The target was a putative polyhydroxyalkanoic acid system protein from Chromatiaceae.

Target sequence: MSRIHFTRRHRLGVDEARVRISEVAQRLEREFHVACRWQGNRLSFKRSGVSGRIDVGEDAVTLDVHLGLFLLPMRQTIANRIDDKLTHVLS

Starting antibody Fv, with heavy (H:) and light (L:) chains each numbered sequentially: VH: EVQLVESGGGLVQPGGSLRLSCAASGFTLSEKAIHWVRQATGKGLEWVSGIYPSGLKIYPDSVKGRFTISRENAKNSLYLQMNSLRAGDTAVYYCARLVIIEEDLSVLFTVWGQGTTVTVSS VL: DIQMTQSPSTLSASVGDRVTITCRASQSIDIFLAWYQQKPGKAPKLLIYKASTLQSGVPSRFSGSGSGTEFTLTISSLQPDDFATYYCKQYDDTVTFGQGTKVEIK

The two are predicted to dock like this:
């Protein structure tokens, strides 16, 4: 089963990090039809062939993503894209 | 001109084996995702296997263990080895180029061959 | 597996008619649905993806709509070239095709 997992540090604190991640989530919902939902400091997201979560902490976020069968070849592309977006918004 | 041409279909008895071929022209087959999709008479289309540029092979549970997809880069050709055939495998078999649209990750079959007919009957 | 059910199975229409074909999914597939056209003895041709996005080169008389479990393909004014069988395909979890809707001359 293909999995993407990484942690990125930030200096924002949990509240500001949530705000910035929520703005990214709204864009993903609009542009890629990703369904996003918060449960506490965990953002869960799902679309065709991609599901996962972002756990927001005071000084880091942790990403965990599972890819469906047809999108396995895109694993690195998807991982890089998510990493670039998180790095940008958490800087 | 991008083209896919299937061959190797025929009549085979239940429990038998058959190897289908798909010859590509106008592009390098090993650089694209190529899949097999079948269509039984009077029924819809059913995905049965795929191979990606990396060499990753995928199968639905219905054919896993019985069908093997492969390619021969020197001949720009794709193959489907079908073993333990049964009546439910009777269909027209297409090879098709699959595209994953990078911007939205849509999964689409965009270039198809004309098909080759497999008949499994006793 | 996600089941895709099309209705009607066969539809008789005349040139100029507005034709509507329905596709129903056994569970939500959001907008991750494509439509294909297939003429006898020919391979399928992609028409629409993401429920409503027209593939390049497809005439504007074709349109798609829907989300969740219910989807429609509409041909606003049927042309002679449009007599064919139409298939929906979900790509939310692997891929599954509907059984097809044959559009015939009335």
């Amino acid at each position: 089963m293909s999995r993407i997992h990484f942690t990125r540090r930030h200096r924002l604190g949990v509240d500001e990090a949530r705000v910035r991640i929520s703005e990214v989530a709204q864009r993903l919902e609009r542009e890629f039809h990703v369904a996003c939902r918060w449960q506490g400091n965990r953002l869960s997201f799902k679309r065709s062939g991609v599901s996962g979560r972002i756990d927001v902490g005071e000084d880091a976020v942790t990403l965990d993503v599972h890819l469906g069968l047809f999108l396995l070849p895109m694993r690195q592309t998807i991982a890089n894209r998510i990493d670039d977006k998180l790095t940008h918004v958490l800087s | 001109e991008v083209q896919l041409v299937e061959s190797g279909g025929g009549l085979v008895q239940p429990g038998g084996s058959l190897r289908l071929s798909c010859a590509a022209s106008g592009f390098t087959l090993s650089e694209k995702a190529i899949h097999w999709v079948r269509q039984a008479t009077g029924k819809g289309l059913e995905w049965v296997s795929g191979i990606y540029p990396s060499g990753l092979k995928i199968y639905p549970d219905s054919v896993k263990g019985r069908f093997t997809i492969s390619r021969e880069n020197a001949k720009n050709s794709l193959y489907l080895q079908m073993n333990s055939l049964r009546a439910g495998d009777t269909a027209v078999y297409y090879c098709a180029r699959l595209v994953i649209i990078e911007e939205d990750l849509s999964v689409l079959f965009t270039v198809w061959g004309q098909g080759t007919t497999v008949t499994v009957s006793s | 597996d996600i089941q895709m059910t099309q209705s009607p199975s066969t539809l008789s229409a005349s040139v100029g008619d507005r034709v509507t074909i329905t596709c129903r999914a056994s569970q939500s597939i959001d907008i991750f649905l494509a439509w294909y056209q297939q003429k006898p003895g020919k391979a399928p041709k992609l028409l629409i993806y993401k429920a409503s996005t027209l593939q390049s080169g497809v005439p504007s008389r074709f349109s798609g709509s829907g989300s969740g479990t219910e989807f429609t393909l509409t041909i606003s004014s049927l042309q002679p070239d449009d007599f064919a069988t139409y298939y929906c395909k979900q790509y939310d979890d692997t891929v599954t095709f509907g059984q097809g809707t044959k559009v015939e001359i009335k």

All structures were modeled, and the effects on binding are estimates that no experiment has tested.

## Candidate 1: H:104

Changing D to E at position H:104 was predicted to impair binding. Both versions of this CDR-H3 residue hydrogen-bonded to target R47 through their backbone, so the longer side chain added no contact of its own. The contacts did not explain the decline, and the starting design remained the parent sequence.

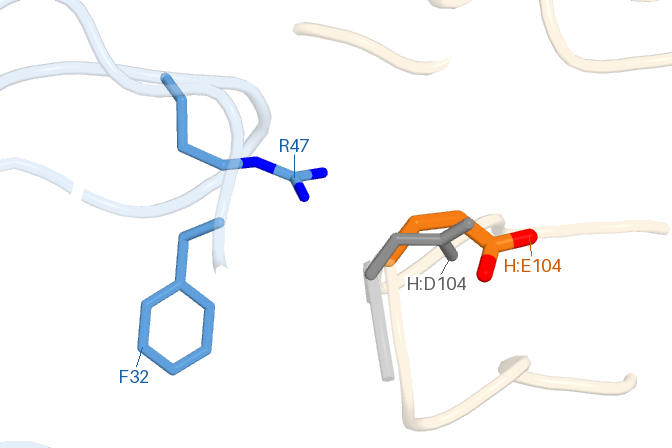
D (gray) to E (orange) at position H:104, with target F32 and R47 in blue. Dashes in these pictures mark polar contacts in a single prediction; the text follows the consensus of the predictions, so the two can differ.

## Candidate 2: H:52

With Y to F at position H:52, in CDR-H2, predicted affinity stayed about the same. Removing the hydroxyl cost a hydrogen bond to the target F70 backbone, but the ring now rested against both F70 and P73. The two effects may have balanced, and the change was not kept.

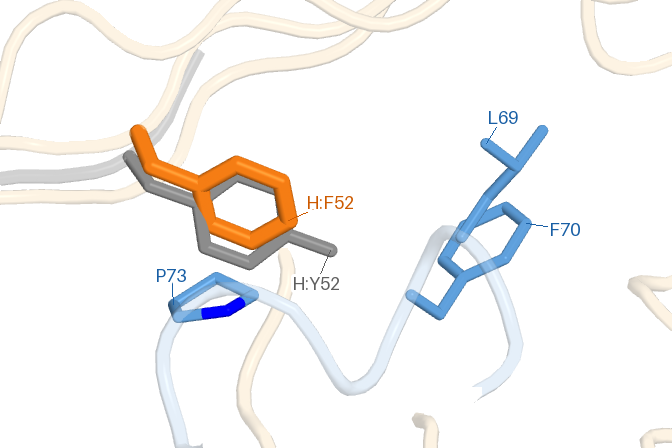
Y to F at position H:52, with target L69, F70 and P73.

## Candidate 3: H:59

The change of Y to W at position H:59 left predicted affinity essentially level. This CDR-H2 tyrosine had only grazed target L69, and tryptophan made no lasting contact, suggesting a site too peripheral to use a larger ring. Tyrosine stayed.

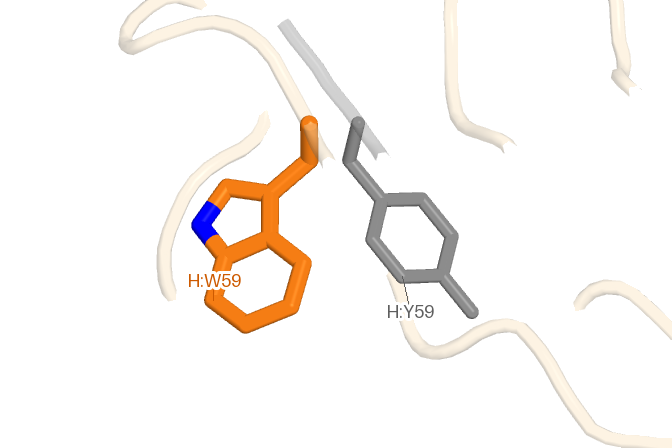
Y to W at position H:59, with no target residue near enough to show.

## Candidate 4: L:91

Predicted affinity rose with Y to N at position L:91, in CDR-L3. Its backbone hydrogen bond to target S48 persisted. Nearby, L:D92 gained a hydrogen bond to the target G49 backbone and L:D93 a backbone-to-backbone bond with target L69, although L:D30 lost its bond to target H33. The smaller side chain may have let the loop settle against the target. This candidate became the parent sequence.

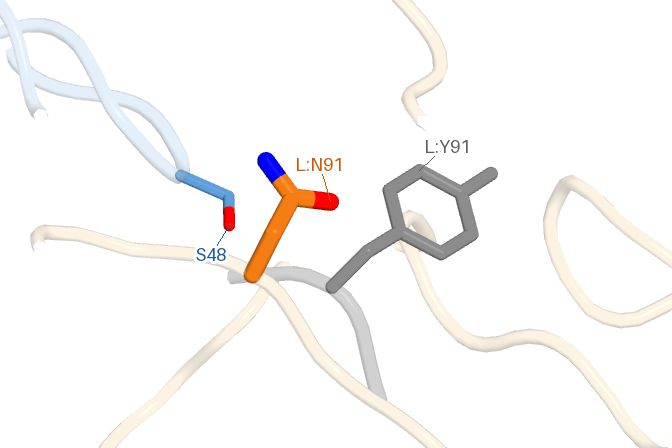
Y to N at position L:91, with target S48.

## Candidate 5: L:32

Changing F to Y at position L:32, in CDR-L1, had little effect on predicted binding. The ring still lay against target H33, R47 and S48, and tyrosine added hydrogen bonds to target R47 and the target F32 backbone. These perhaps only repaid the cost of taking a hydroxyl out of water. The change was dropped.

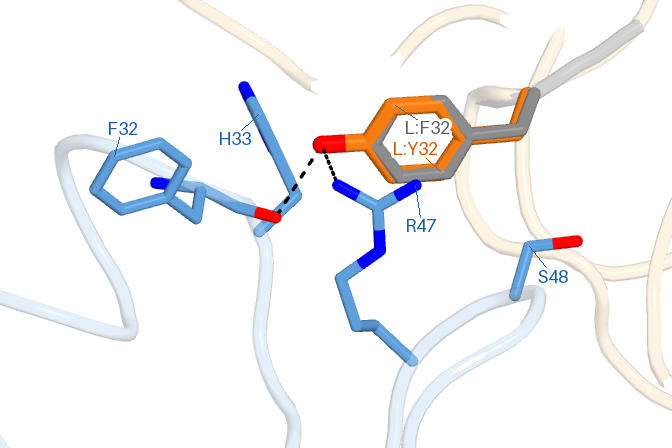
F to Y at position L:32, with target F32, H33, R47 and S48.

## Candidate 6: H:52, L:30 and L:91

Together, Y to G at position H:52, D to L at position L:30 and N to L at position L:91 left predicted affinity about where it was. Glycine gave up contact with target P73. Meanwhile L:L30 reached target V34, A35 and R47, and L:L91 met target F70 while keeping its backbone bond to S48. New hydrophobic packing may have offset the missing ring, but none of the changes was adopted.

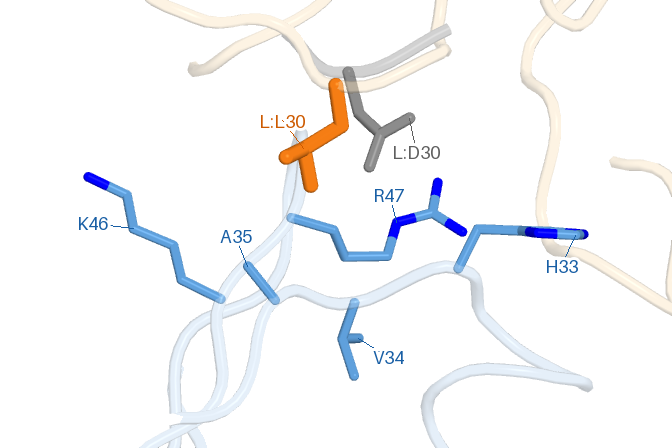
D to L at position L:30, with target H33, V34, A35, K46 and R47.

## Candidate 7: H:109

Predicted affinity fell sharply with F to S at position H:109. This CDR-H3 phenylalanine had only brushed target F70, yet without it H:H35 lost packing against target F70, H:I100 against L71 and H:L105 against R47. The ring probably supported the binding loops from behind, which a small polar serine could not do. Phenylalanine was retained.

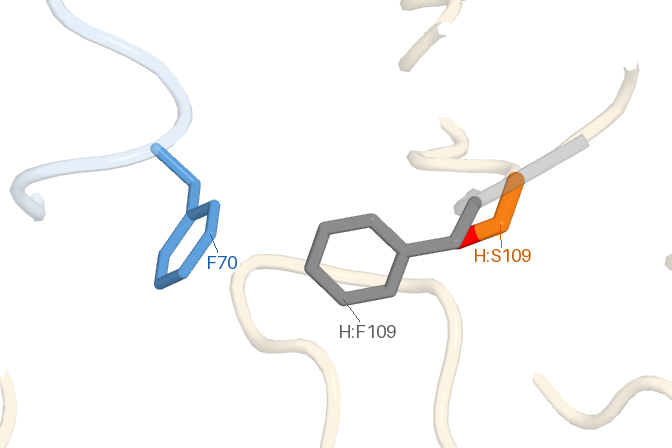
F to S at position H:109, with target F70.

## Candidate 8: H:105

The candidate carrying L to R at position H:105 was expected to be a much weaker binder. Leucine had nestled among target F32, R47, L71, M74 and I78, with its backbone bonded to R47. The arginine version could not be placed reliably on the target, so its contacts were unknown. A positive charge plausibly suited neither this largely hydrophobic patch nor the neighboring R47, and leucine stayed.

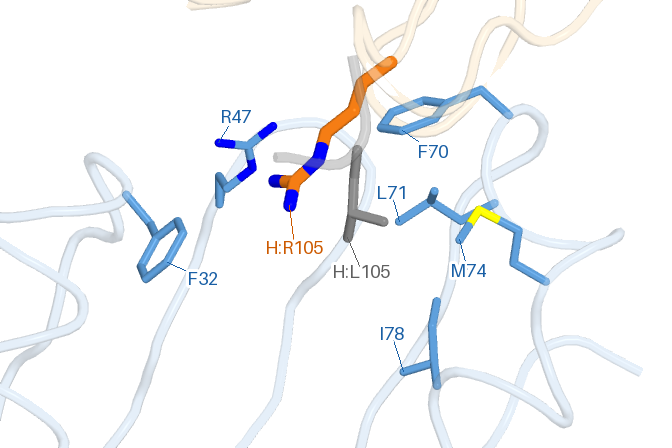
L to R at position H:105, with target F32, R47, F70, L71, M74 and I78.

## Candidate 9: L:29

Changing I to M at position L:29 was predicted to improve binding. Isoleucine had scarcely reached target S48, and methionine made no stable target contact. Next door, L:D30 recovered its hydrogen bond and packing with target H33, while CDR-H3 lost some packing. The benefit was probably indirect, through the shape of CDR-L1. The change joined the parent sequence.

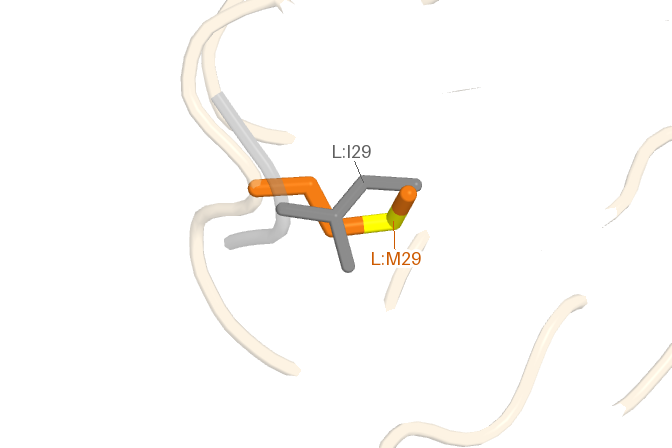
I to M at position L:29, with no target residue near enough to show.

## Candidate 10: L:91

On reverting N to Y at position L:91, predicted affinity decreased greatly. The backbone bond to target S48 survived, but L:D92 lost its bond to target G49 and H:E102 its salt bridge with target R81. As in candidate 4, the bulky tyrosine seemed to interfere with how its neighbors met the target. Asparagine was kept.

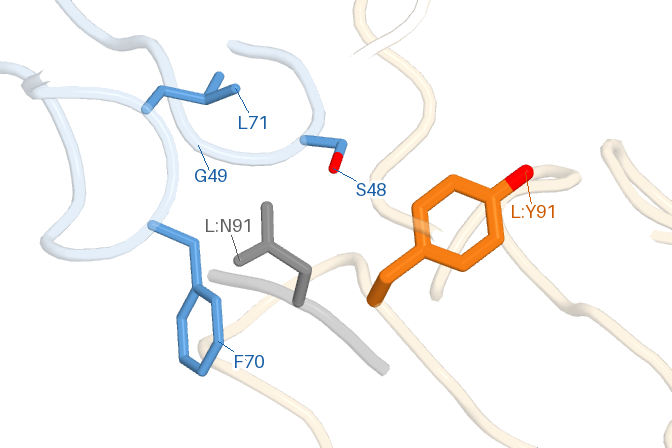
N to Y at position L:91, with target S48, G49, F70 and L71.

## Candidate 11: H:57, H:102 and L:94

Combining K to I at position H:57, E to P at position H:102 and T to E at position L:94 made no clear difference to predicted affinity. Neither residue at H:57 engaged the target, and L:E94 only skimmed target L69, where threonine had packed. H:P102 kept the backbone bond to target R81 without the salt bridge. That charge pair therefore looked dispensable, unless the other changes compensated. The parent sequence stood.

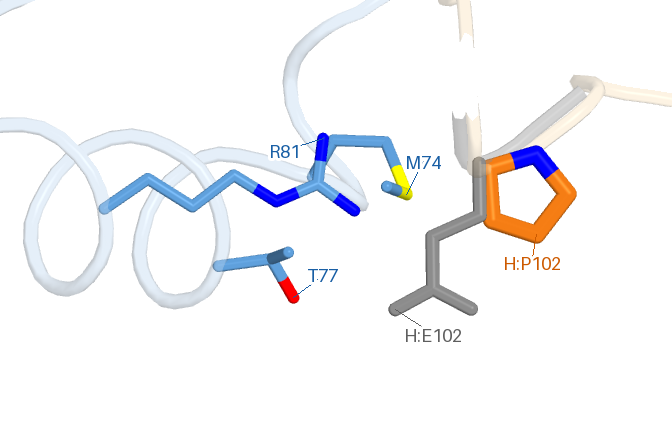
E to P at position H:102, with target M74, T77 and R81.

## Candidate 12: H:52, L:31 and L:92

With Y to F at position H:52, I to M at position L:31 and D to M at position L:92, predicted affinity increased. H:F52 again traded its hydrogen bond for packing against target F70. L:M31 kept contact with target H33 and added packing and a backbone-to-backbone bond with target F32. L:M92 lay along target K46, R47 and S48 and bonded to G49 through its own backbone, while L:D30 shifted from target H33 to R47 and S48.

Flexible methionine can fit against the long carbon stems of lysine and arginine, which may have helped. No change could be credited alone, although the neutral result of candidate 2 pointed toward the light chain. All three entered the parent sequence.

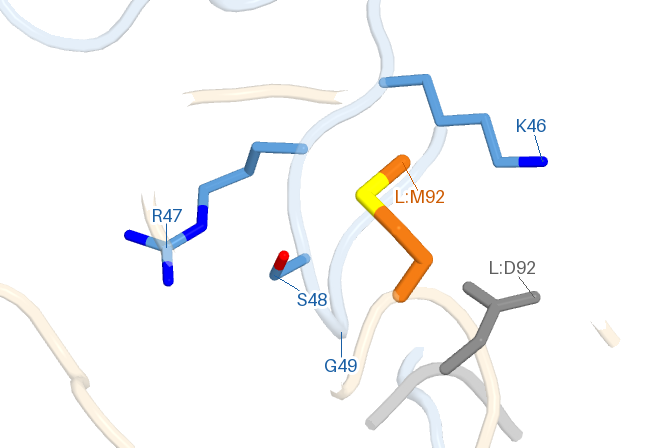
D to M at position L:92, with target K46, R47, S48 and G49.

## Candidate 13: H:52

Changing F to V at position H:52 was predicted to impair binding severely. Valine still touched target P73 but no longer F70, which also lost contact with H:I58. The short, branched side chain apparently lacked the reach of the ring in this parent sequence, and it was not adopted.

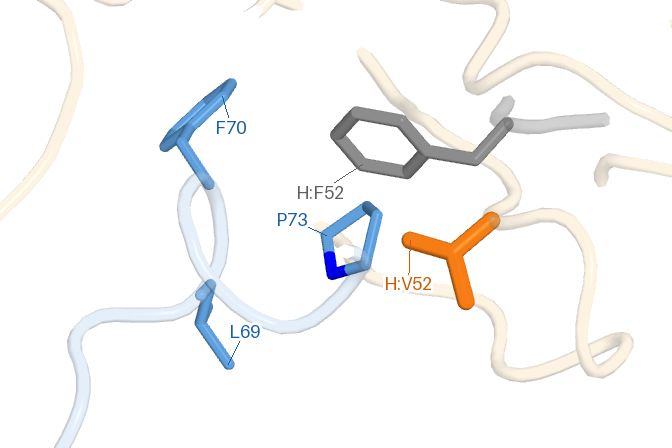
F to V at position H:52, with target L69, F70 and P73.

## Candidate 14: L:30

Predicted affinity fell steeply with D to H at position L:30. Aspartate had lain against target R47 and S48, hydrogen-bonding to both the backbone and side chain of S48, whereas histidine contacted only target H33. A small, negatively charged acceptor seemed well suited here, and it stayed. Leucine had been tolerated in candidate 6, but alongside other changes and before these bonds formed.

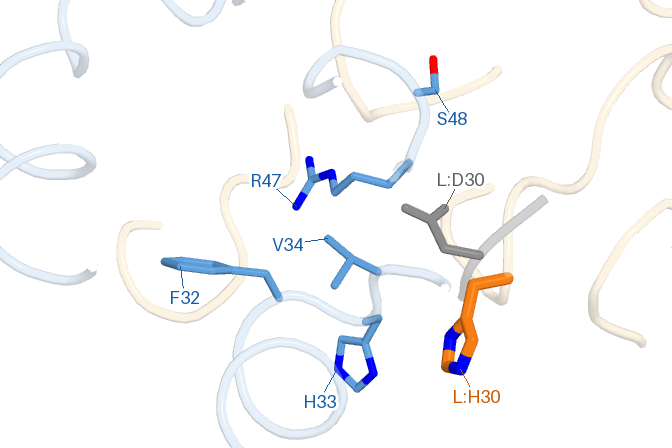
D to H at position L:30, with target F32, H33, V34, R47 and S48.

## Candidate 15: H:52

A much weaker binder was expected from F to D at position H:52. Like valine, aspartate kept contact with target P73 and lost F70, and H:L105 also stopped packing against target R47. A short, charged side chain was probably a poor partner for this nonpolar surface. The parent sequence was unchanged.

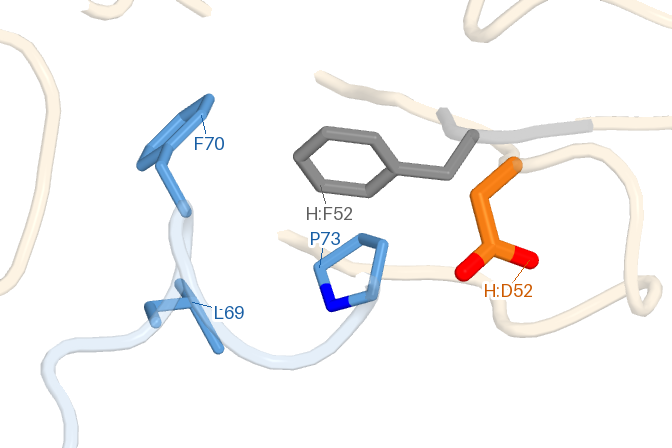
F to D at position H:52, with target L69, F70 and P73.

## Candidate 16: H:52, H:104 and H:110

With F to D at position H:52, D to Y at position H:104 and T to L at position H:110, predicted affinity decreased sharply. In the parent sequence, H:F52 had covered target F70 and P73, H:D104 had engaged target F32 and R47, and H:T110 had made no lasting contact. No dependable complex emerged for comparison. Aspartate at H:52 had been damaging alone and might have accounted for the result. All three were discarded.

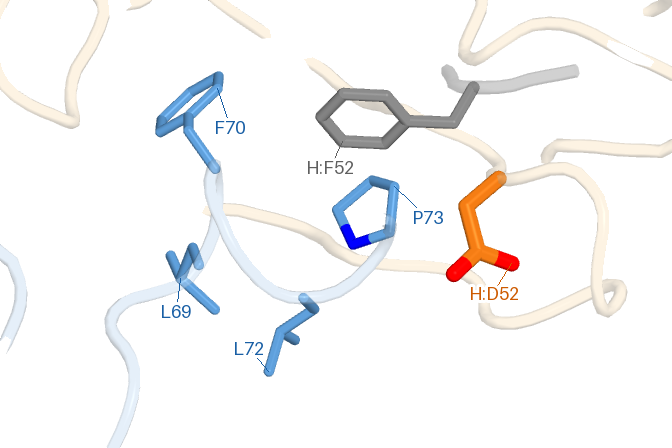
F to D at position H:52, with target L69, F70, L72 and P73.

## Candidate 17: H:52, H:104 and L:32

The combination of F to Y at position H:52, D to S at position H:104 and F to W at position L:32 was predicted to impair binding greatly. H:Y52 regained its bond to the target F70 backbone, but H:S104 and L:W32 both lost packing against target F32. L:D30 also lost its bonds to target S48, as in candidate 14. These losses plausibly outweighed the gain, though no single change could be blamed. None was kept.

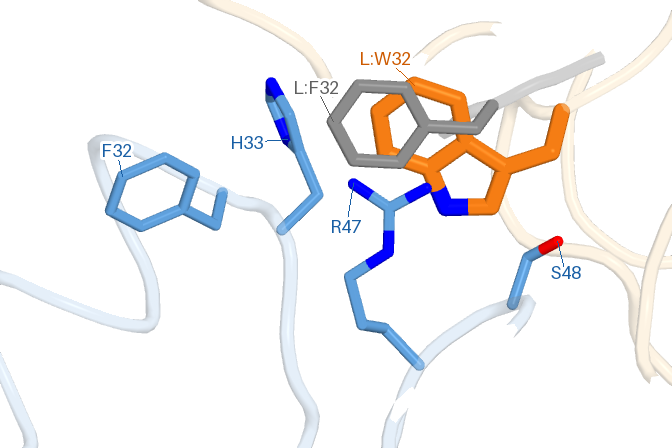
F to W at position L:32, with target F32, H33, R47 and S48.

## The final design

Candidate 12 was the best overall and was expected to be a much stronger binder than the starting design. It carried Y to F at position H:52, I to M at positions L:29 and L:31, Y to N at position L:91 and D to M at position L:92.

Final sequence: VH: EVQLVESGGGLVQPGGSLRLSCAASGFTLSEKAIHWVRQATGKGLEWVSGIFPSGLKIYPDSVKGRFTISRENAKNSLYLQMNSLRAGDTAVYYCARLVIIEEDLSVLFTVWGQGTTVTVSS VL: DIQMTQSPSTLSASVGDRVTITCRASQSMDMFLAWYQQKPGKAPKLLIYKASTLQSGVPSRFSGSGSGTEFTLTISSLQPDDFATYYCKQNMDTVTFGQGTKVEIK

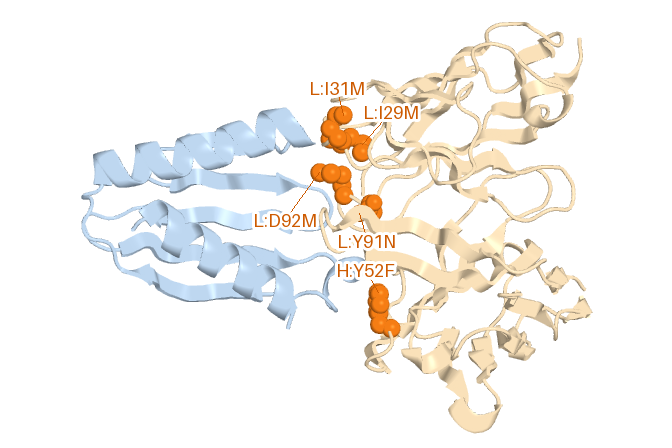
The final complex, with the target pale blue, the binder pale orange and side chains that differ from the start as orange spheres.

## What the predictions favored

The predictions favored hydrophobic and aromatic cover for target L69 to M74. Target F70 was central, surrounded by H:H35, H:W47, H:F52, H:I58, H:L98, H:V107 and L:V95. They also favored leucine at H:105, against target R47, L71 and I78, and phenylalanine at H:109 as a likely support.

Around target F32, H33 and K46 to G49, the preferred arrangement mixed packing with hydrogen bonds, many involving the backbone. It used aspartate at L:30, phenylalanine at L:32 and the jointly introduced methionines at L:31 and L:92, with L:M29 and L:N91 probably shaping the loops.

In the backgrounds tested, the predictions argued against arginine at H:105, serine at H:109, valine or aspartate at H:52, tyrosine at L:91, histidine at L:30 and, less strongly, glutamate at H:104. Extra hydrogen bonds alone did not ensure higher predicted affinity, and residues with little direct target contact were not always safe to replace.